# Fitting a nanobody to a Frankiaceae thioredoxin

A tryptophan sits in a surface loop of this Frankiaceae thioredoxin, just ahead of the pair of cysteines that thioredoxins use to reduce disulfides. Here we compare variants of a nanobody modelled against that patch. Every structure and outcome below is a computer prediction, and none comes from a laboratory measurement.

Target sequence: MRHADDETFAQIVLGSPVPVLVDFHADWCPPCRLMRPILGQIAAELAGRLRVVEVDVDASPKTALAYGVLAMPTMVVVRDGTRMATMVGARSRRRLLEDLAAYL

Starting nanobody: QVQLQESGGGLVQAGGSLRLSCAASGYTYGINFMGWYRQAPGKEREFVAAILSSGKINYADSVKGRFTISRDNAKNTVYLQMNSLKPEDTAVYYCAASLLFSNYARLYWGQGTQVTVSS

This is the structural model for those sequences.
């Protein structure tokens, strides 16, 4: 998985040649920790078809504000610089893959 | 619904001190985080300090050693003691609290209190 912040978000996410799954998280968010191993598996499984990027909302307040993040985890699908989907809350690998299918 | 009420902002000279308070009311069961963010004119909102339900305290590097966060156990209230204030600390200070649900944590914000540090 890759990390992005307020300085690198445009390059890593908006400039991506493939769809990007952006995970907005915080250290104080227990459900966010449940998603990390799942997102790692998906990043490996879908390499070349999907880029998985994590963003810490406390370290990257500009990006978090731009995406209106009020709950964590919030996962956003970005394709060609456009927000395609928003998913709020931790979920199983199976459910996350189902939610992503339309964008792959 | 959680409501957050900040108080204690104002105008102070550089080198001075202020103490901010934030009281949480309404549906406060399950608060796992309370803290402070600030937004200066023309800048993005930034993290300042927080205290988790575990008692863990985090500070932004820019305020370490000058600001102290504390909590009143019984009142769902946090305080921010701001010492050695600088003009660059001028901002609207927002209280934030996180309410924990089974599969997400949701952040709630106060209305903000203005802190102005004159040179």
């Amino acid at each position: 998985m890759r990390h992005a912040d307020d300085e690198t978000f445009a390059q890593i996410v908006l400039g991506s040649p493939v769809p990007v799954l952006v995970d907005f998280h915080a250290d104080w968010c227990p459900p966010c920790r449940l998603m990390r191993p799942i997102l790692g598996q998906i990043a490996a499984e879908l390499a070349g078809r999907l880029r998985v990027v994590e963003v810490d909302v406390d370290a990257s307040p500009k990006t978090a504000l731009a995406y209106g993040v009020l709950a964590m985890p919030t996962m956003v699908v970005v394709r060609d610089g456009t927000r395609m989907a928003t998913m709020v809350g931790a979920r199983s690998r199976r459910r996350l893959l189902e939610d992503l299918a339309a964008y792959l | 619904q959680v409501q957050l009420q900040e108080s204690g902002g104002g105008l102070v000279q550089a080198g001075g001190s202020l103490r901010l308070s934030c009281a949480a009311s309404g549906y406060t069961y399950g608060i796992n985080f309370m803290g402070w963010y600030r937004q200066a004119p023309g800048k993005e909102r930034e993290f300042v300090a927080a205290i988790l339900s575990s008692g863990k305290i985090n500070y932004a590097d820019s305020v370490k050693g000058r600001f102290t966060i504390s909590r009143d156990n019984a009142k769902n209230t946090v305080y921010l003691q701001m010492n050695s204030l600088k003009p660059e600390d001028t901002a609207v200070y927002y209280c934030a609290a996180s309410l924990l649900f089974s599969n997400y944590a949701r952040l709630y914000w106060g209305q903000g209190t203005q802190v102005t540090v004159s040179s």

At the start, the binder's N32, F33, S98, A105 and L107 surround that tryptophan, target W28. The binder's third binding loop, CDR3, forms backbone hydrogen bonds with target L70, M72 and A90, while its framework residues Y37 and E44 meet target D58 and K62.

Each mutant is built from the reference, meaning the best design so far, and compared with it. All edits are in the binder, and they carry forward only when a mutant becomes the reference.

## 1. F101Y and R106K

F101Y with R106K is predicted to be tolerated, ranking about level with the reference. Either ring at binder position 101 only grazes target P31. Lysine keeps the positive charge and rests against target A71, which arginine merely brushed, but the closer contact brings no evident benefit.

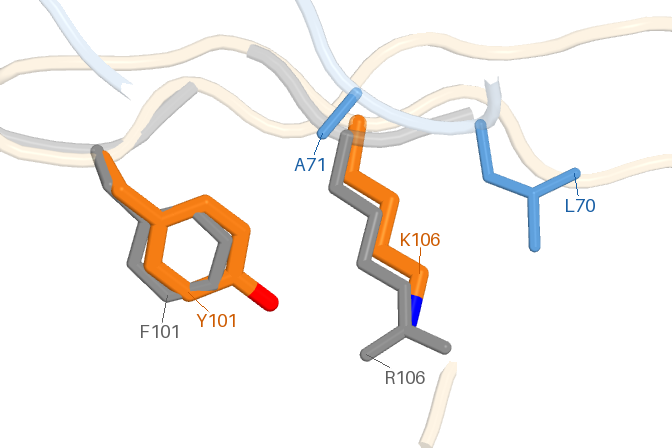
R106K and F101Y, with old side chains in gray, new ones in orange, and target L70 and A71 in blue. Throughout, dashed lines are the polar contacts of just the one model drawn; the text counts only contacts that most of the models share.

## 2. Y104N and R106K

Pairing Y104N with R106K makes the modelled interaction much weaker. The tyrosine lay against target A71, and the mutant cannot be placed reliably. Since R106K was tolerated in mutant 1, the likelier cause is trading a broad aromatic ring for a small polar amide.

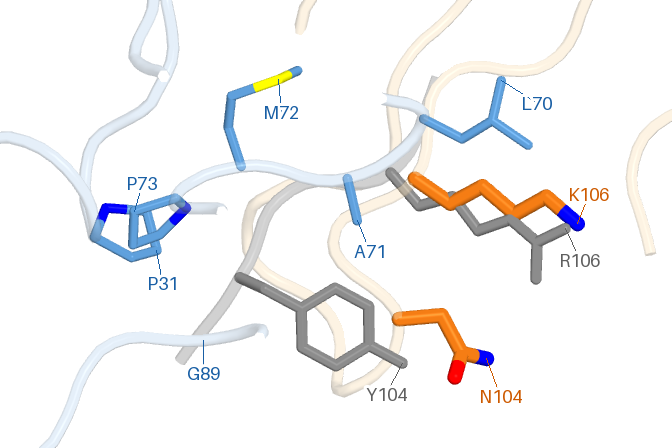
Y104N and R106K laid onto the reference pose, near target L70, A71, M72 and P73.

## 3. A105I and R106A

With A105I and R106A, the score is essentially unchanged. Isoleucine keeps alanine's contacts with target W28 and C29 and its backbone bond to M72, and adds packing against P31 and M72. There appears to be room for a larger side chain here, although this pair gains nothing overall.

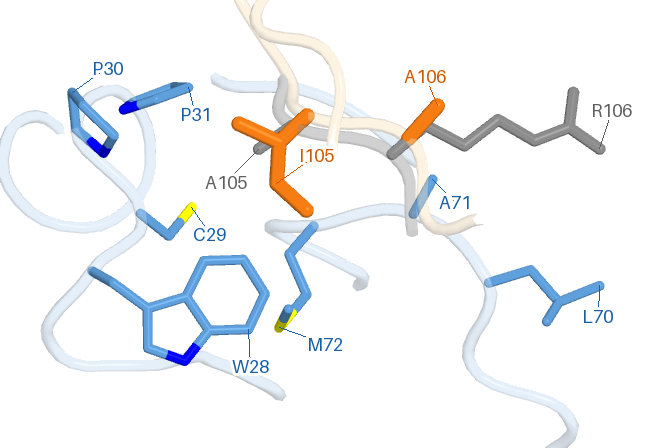
A105I and R106A beside target W28, C29, P31, A71 and M72.

## 4. S98Y and F101M

The mutant carrying S98Y and F101M is inferior by the score. Tyrosine retains serine's contact with target W28, reaches M72 and hydrogen-bonds to the V69 backbone, while methionine finds no lasting partner. The pose shifts, however: new contacts form elsewhere, but binder Y37 loses its hydrogen bond to target D58, and binder E44 and L100 leave target K62 and P31. The rearrangement may cost more than it returns.

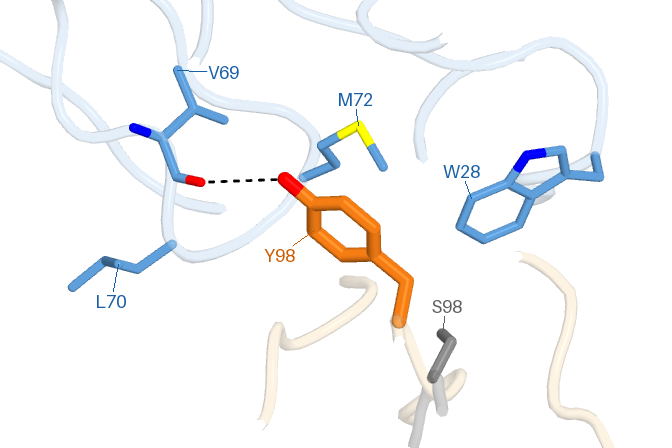
S98Y with target W28, V69, L70 and M72.

## 5. L52I and A105G

Together, L52I and A105G are predicted to be severely damaging. No dependable pose emerges. Binder L52 had no stable contact, whereas A105 sat against target W28 and C29. Glycine removes that methyl group and loosens a backbone that bonds to target M72, making it the more plausible culprit.

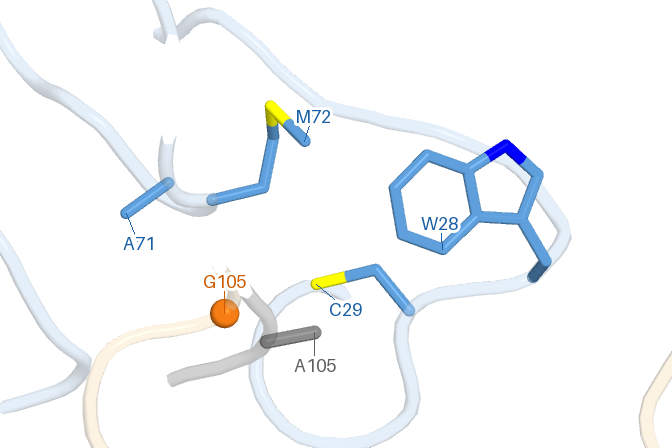
A105G superimposed on the reference pose, with target W28, C29, A71 and M72.

## 6. L52V and Y104W

The modelled interaction gets weaker with L52V and Y104W. Binder position 52 still has no regular partner, and tryptophan leans on target A71 as tyrosine did. The backbone bond between binder L107 and target L70 disappears, perhaps because the larger ring nudges the loop.

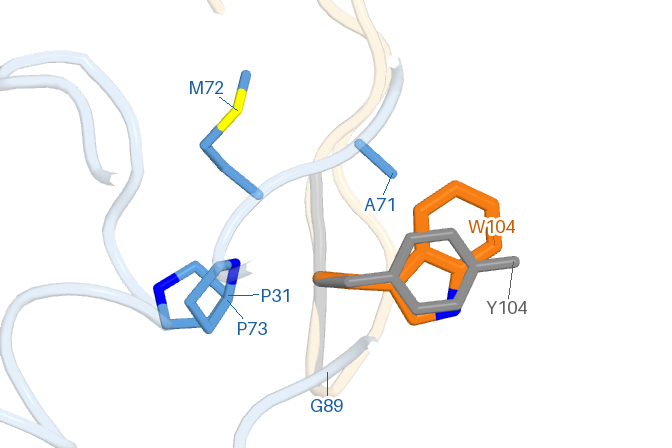
Y104W among target P31, A71, M72, P73 and G89.

## 7. L100Y, N103M, A105V and L107I

Combining L100Y, N103M, A105V and L107I gives a design inferior by the score. Tyrosine keeps leucine's contacts with target P30 and P31, valine adds packing on P31 and M72, and isoleucine adds it on L70. Methionine gives up asparagine's side-chain hydrogen bond to target A90 and its contact with G89. With these changes mixed, no single edit can be blamed.

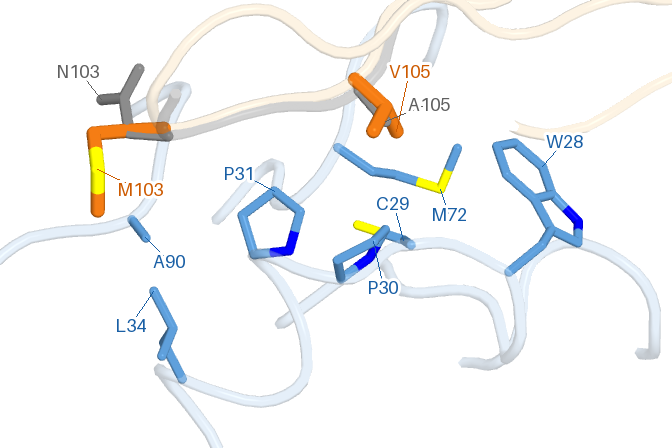
A105V and N103M near target W28, C29, P31, M72 and A90.

## 8. S102N, N103L, Y104N and R106K

The set S102N, N103L, Y104N and R106K is predicted to be very damaging. In the reference, this stretch lies along target A71, G89 and A90; the mutant's placement is too uncertain to read. It repeats both edits of mutant 2, so losing the tyrosine is again a reasonable explanation.

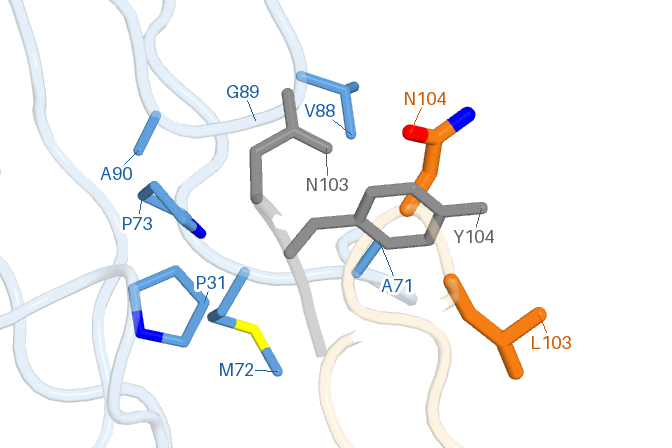
N103L and Y104N overlaid on the reference pose, beside target A71, M72, G89 and A90.

## 9. A105V and L107V

A105V and L107V make the modelled interaction stronger, and this mutant becomes the reference. Binder V105 keeps alanine's contacts with target W28 and C29 and now also presses against M72. Binder V107 still meets target W28, and both backbone bonds survive. Valine's branched side chain favors an extended backbone, which may suit this segment, but the two edits cannot be credited separately.

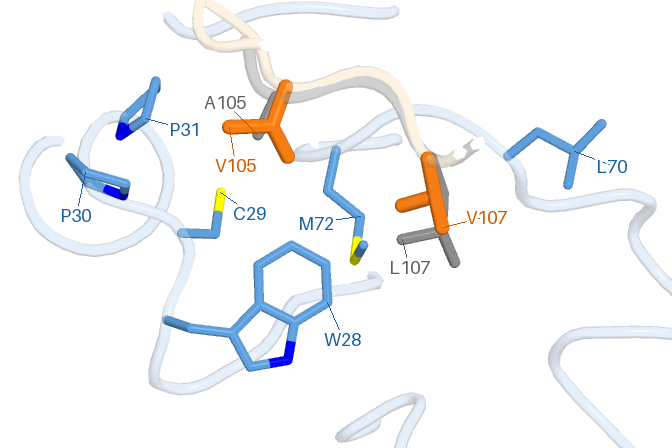
A105V and L107V with target W28, C29, L70 and M72.

## 10. F101V and Y104S

By the score, F101V with Y104S is far inferior. In the current reference, binder Y104 rests on target V88, whereas serine only skims P31, M72, P73 and G89. Valine makes no persistent contact, and binder L100 loses target P30. Serine is probably too small to fill the space the ring leaves.

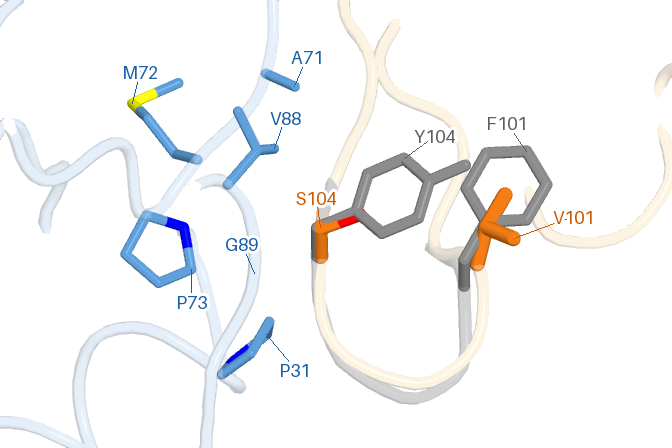
Y104S and F101V near target P31, M72, P73, V88 and G89.

## 11. L52F and Y104F

L52F plus Y104F is predicted to be damaging. Binder F52 settles against target W28, which leucine scarcely reached, and F104 keeps the tyrosine's contact with target V88. These contacts do not explain the decline; either the missing hydroxyl or the added bulk at position 52 could contribute.

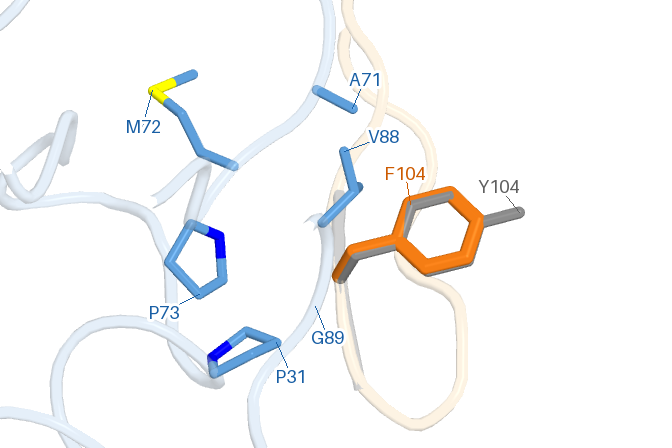
Y104F beside target A71, M72, P73 and V88.

## 12. F101M, Y104T, V105W and R106T

After F101M, Y104T, V105W and R106T, the modelled interaction is much weaker. There is no trustworthy pose to inspect. Threonine removes the ring that met target V88, and tryptophan may be too large for valine's place among target W28, C29 and M72.

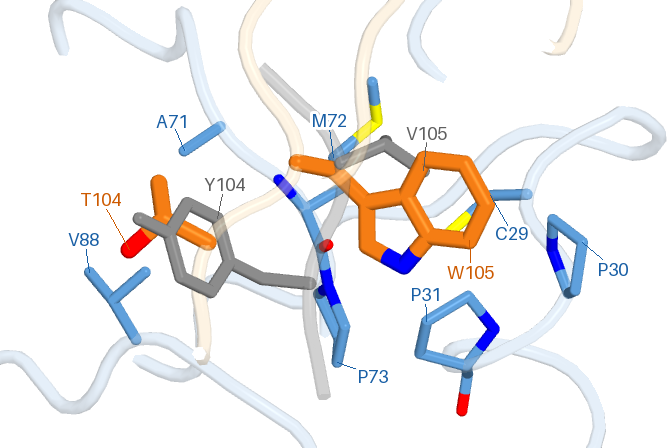
V105W and Y104T laid onto the reference pose, with target C29, P31, M72 and V88.

## 13. F101I and N103Q

F101I and N103Q are predicted to be tolerated, leaving the reference in place. Isoleucine loses phenylalanine's faint touch on target P31. Glutamine keeps the contact with target G89 and the backbone bond to A90, but not asparagine's side-chain hydrogen bond, which suggests that this extra bond is dispensable.

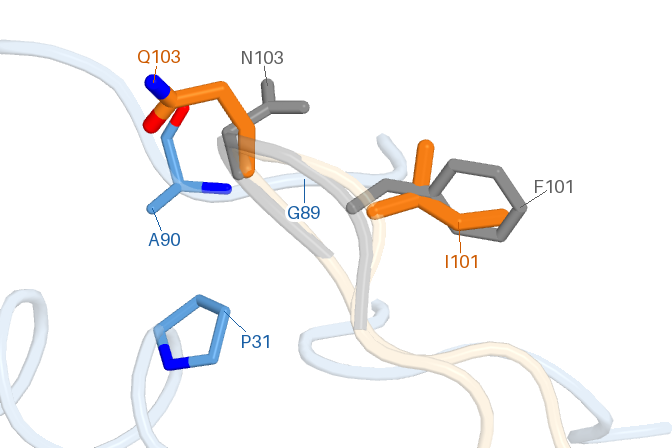
N103Q and F101I with target P31, G89 and A90.

## 14. F33Y, I57T, N103L and R106K

The mutant with F33Y, I57T, N103L and R106K is superior by the score and becomes the reference. Tyrosine keeps a ring against target W28, threonine has no settled contact, and lysine only brushes L70 and A71. Leucine preserves the packing and backbone bond at target A90, while giving up the side-chain bond and the G89 contact. Binder V105 also loses target W28, so the contacts offer no clear reason for the gain.

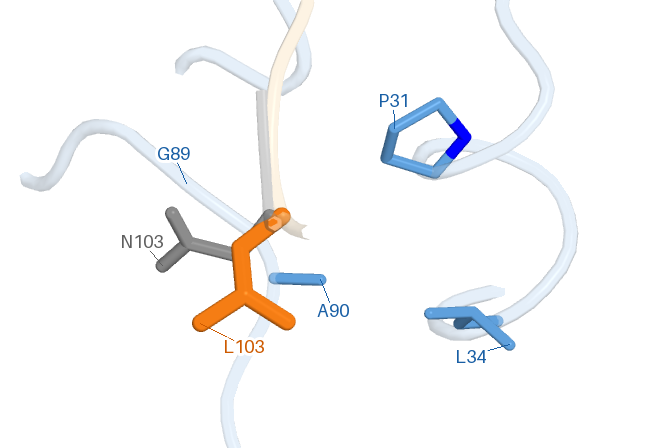
N103L near target P31, L34, G89 and A90.

## 15. Y104N and V107L

Y104N with V107L sharply weakens the modelled interaction. The mutant has no convincing placement. Binder V107 lay against target W28 and L70, but leucine served at that position in the starting design, so suspicion falls on Y104N. The reference's tyrosine lightly touches target P31, A71, M72, P73 and G89, and this broad coverage may matter more than any one contact.

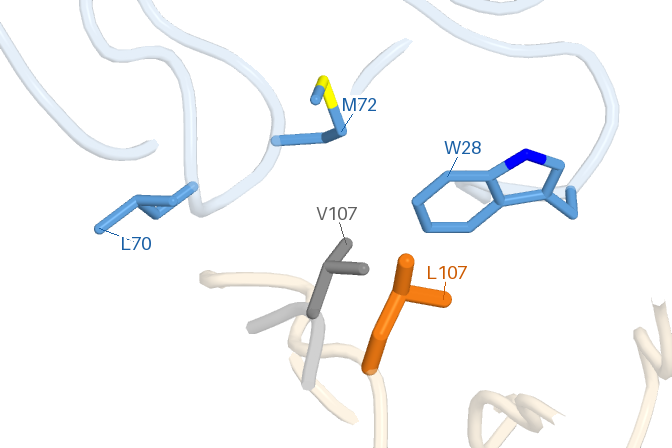
V107L beside target W28, L70 and M72.

## 16. L103V and Y104V

The prediction for L103V and Y104V is that they are highly damaging. Binder V103 keeps leucine's interactions with target A90, and V104 packs against target A71, M72 and G89, which tyrosine only grazed. The contacts alone do not account for the drop, though it matches every other mutant lacking an aromatic ring at position 104.

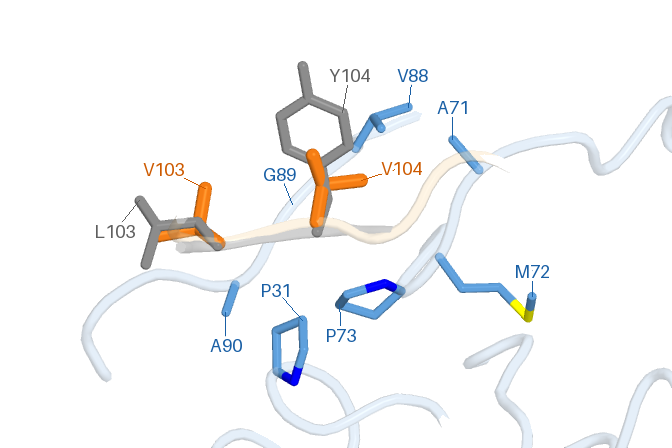
L103V and Y104V with target A71, M72, G89 and A90.

## 17. N32Y and S98A

N32Y and S98A are predicted to be advantageous, and both carry into a new reference. Tyrosine exchanges asparagine's hydrogen bond to the target W28 backbone for packing against W28 and P30, whose rings are natural partners for an aromatic side chain. Alanine maintains serine's contact with target W28 using a less polar group. Binder V105 regains that tryptophan as V107 loses it. A more hydrophobic enclosure may explain the pair's benefit.

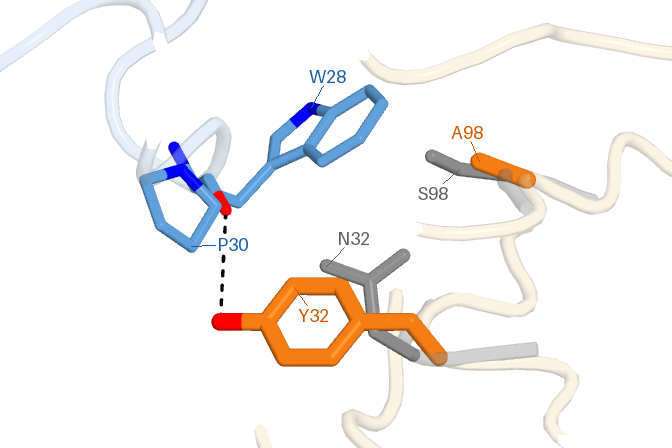
N32Y and S98A beside target W28 and P30.

## What this thioredoxin wants from a binder

Mutant 17 is the best design overall, far superior to the start by the score and with a confidently predicted interface. It carries N32Y, F33Y, I57T, S98A, N103L, A105V, R106K and L107V.

Final sequence: QVQLQESGGGLVQAGGSLRLSCAASGYTYGIYYMGWYRQAPGKEREFVAAILSSGKTNYADSVKGRFTISRDNAKNTVYLQMNSLKPEDTAVYYCAAALLFSLYVKVYWGQGTQVTVSS

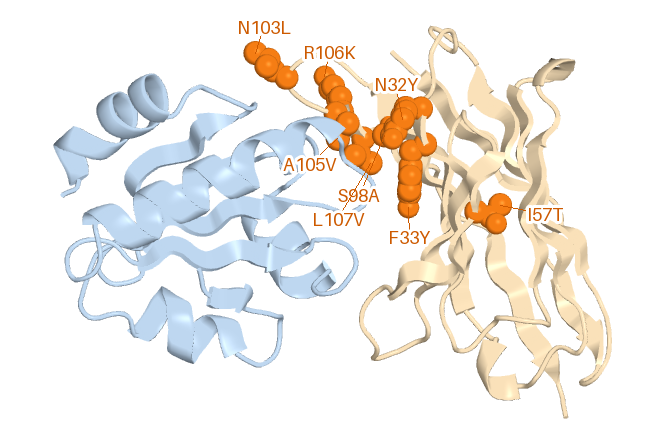
The final complex, with the target in pale blue, the binder in pale orange and side chains that differ from the start as orange spheres.

The predictions favor surrounding target W28 with aromatic rings at binder positions 32 and 33 and compact hydrophobic side chains at 98 and 105. Nearby, binder L100 covers target P30 and P31. The binder's framework contributes too, with Y37 on target D58, E44 on K62 and R45 on P61.

Binder positions 103, 105 and 107 anchor CDR3 through backbone hydrogen bonds to target A90, M72 and L70. Leucine, valine and valine, respectively, make the best-ranked combination. Binder positions 101 and 106 sit at the margin and appear more permissive.

Above all, the predictions favor keeping tyrosine at binder position 104. Every mutant replacing it ranks lower, and far lower when the replacement is not aromatic, although each also carries other edits. With the same caution, they argue against glycine or tryptophan at 105 and a bulky ring at 98, where added contacts come with a shifted pose.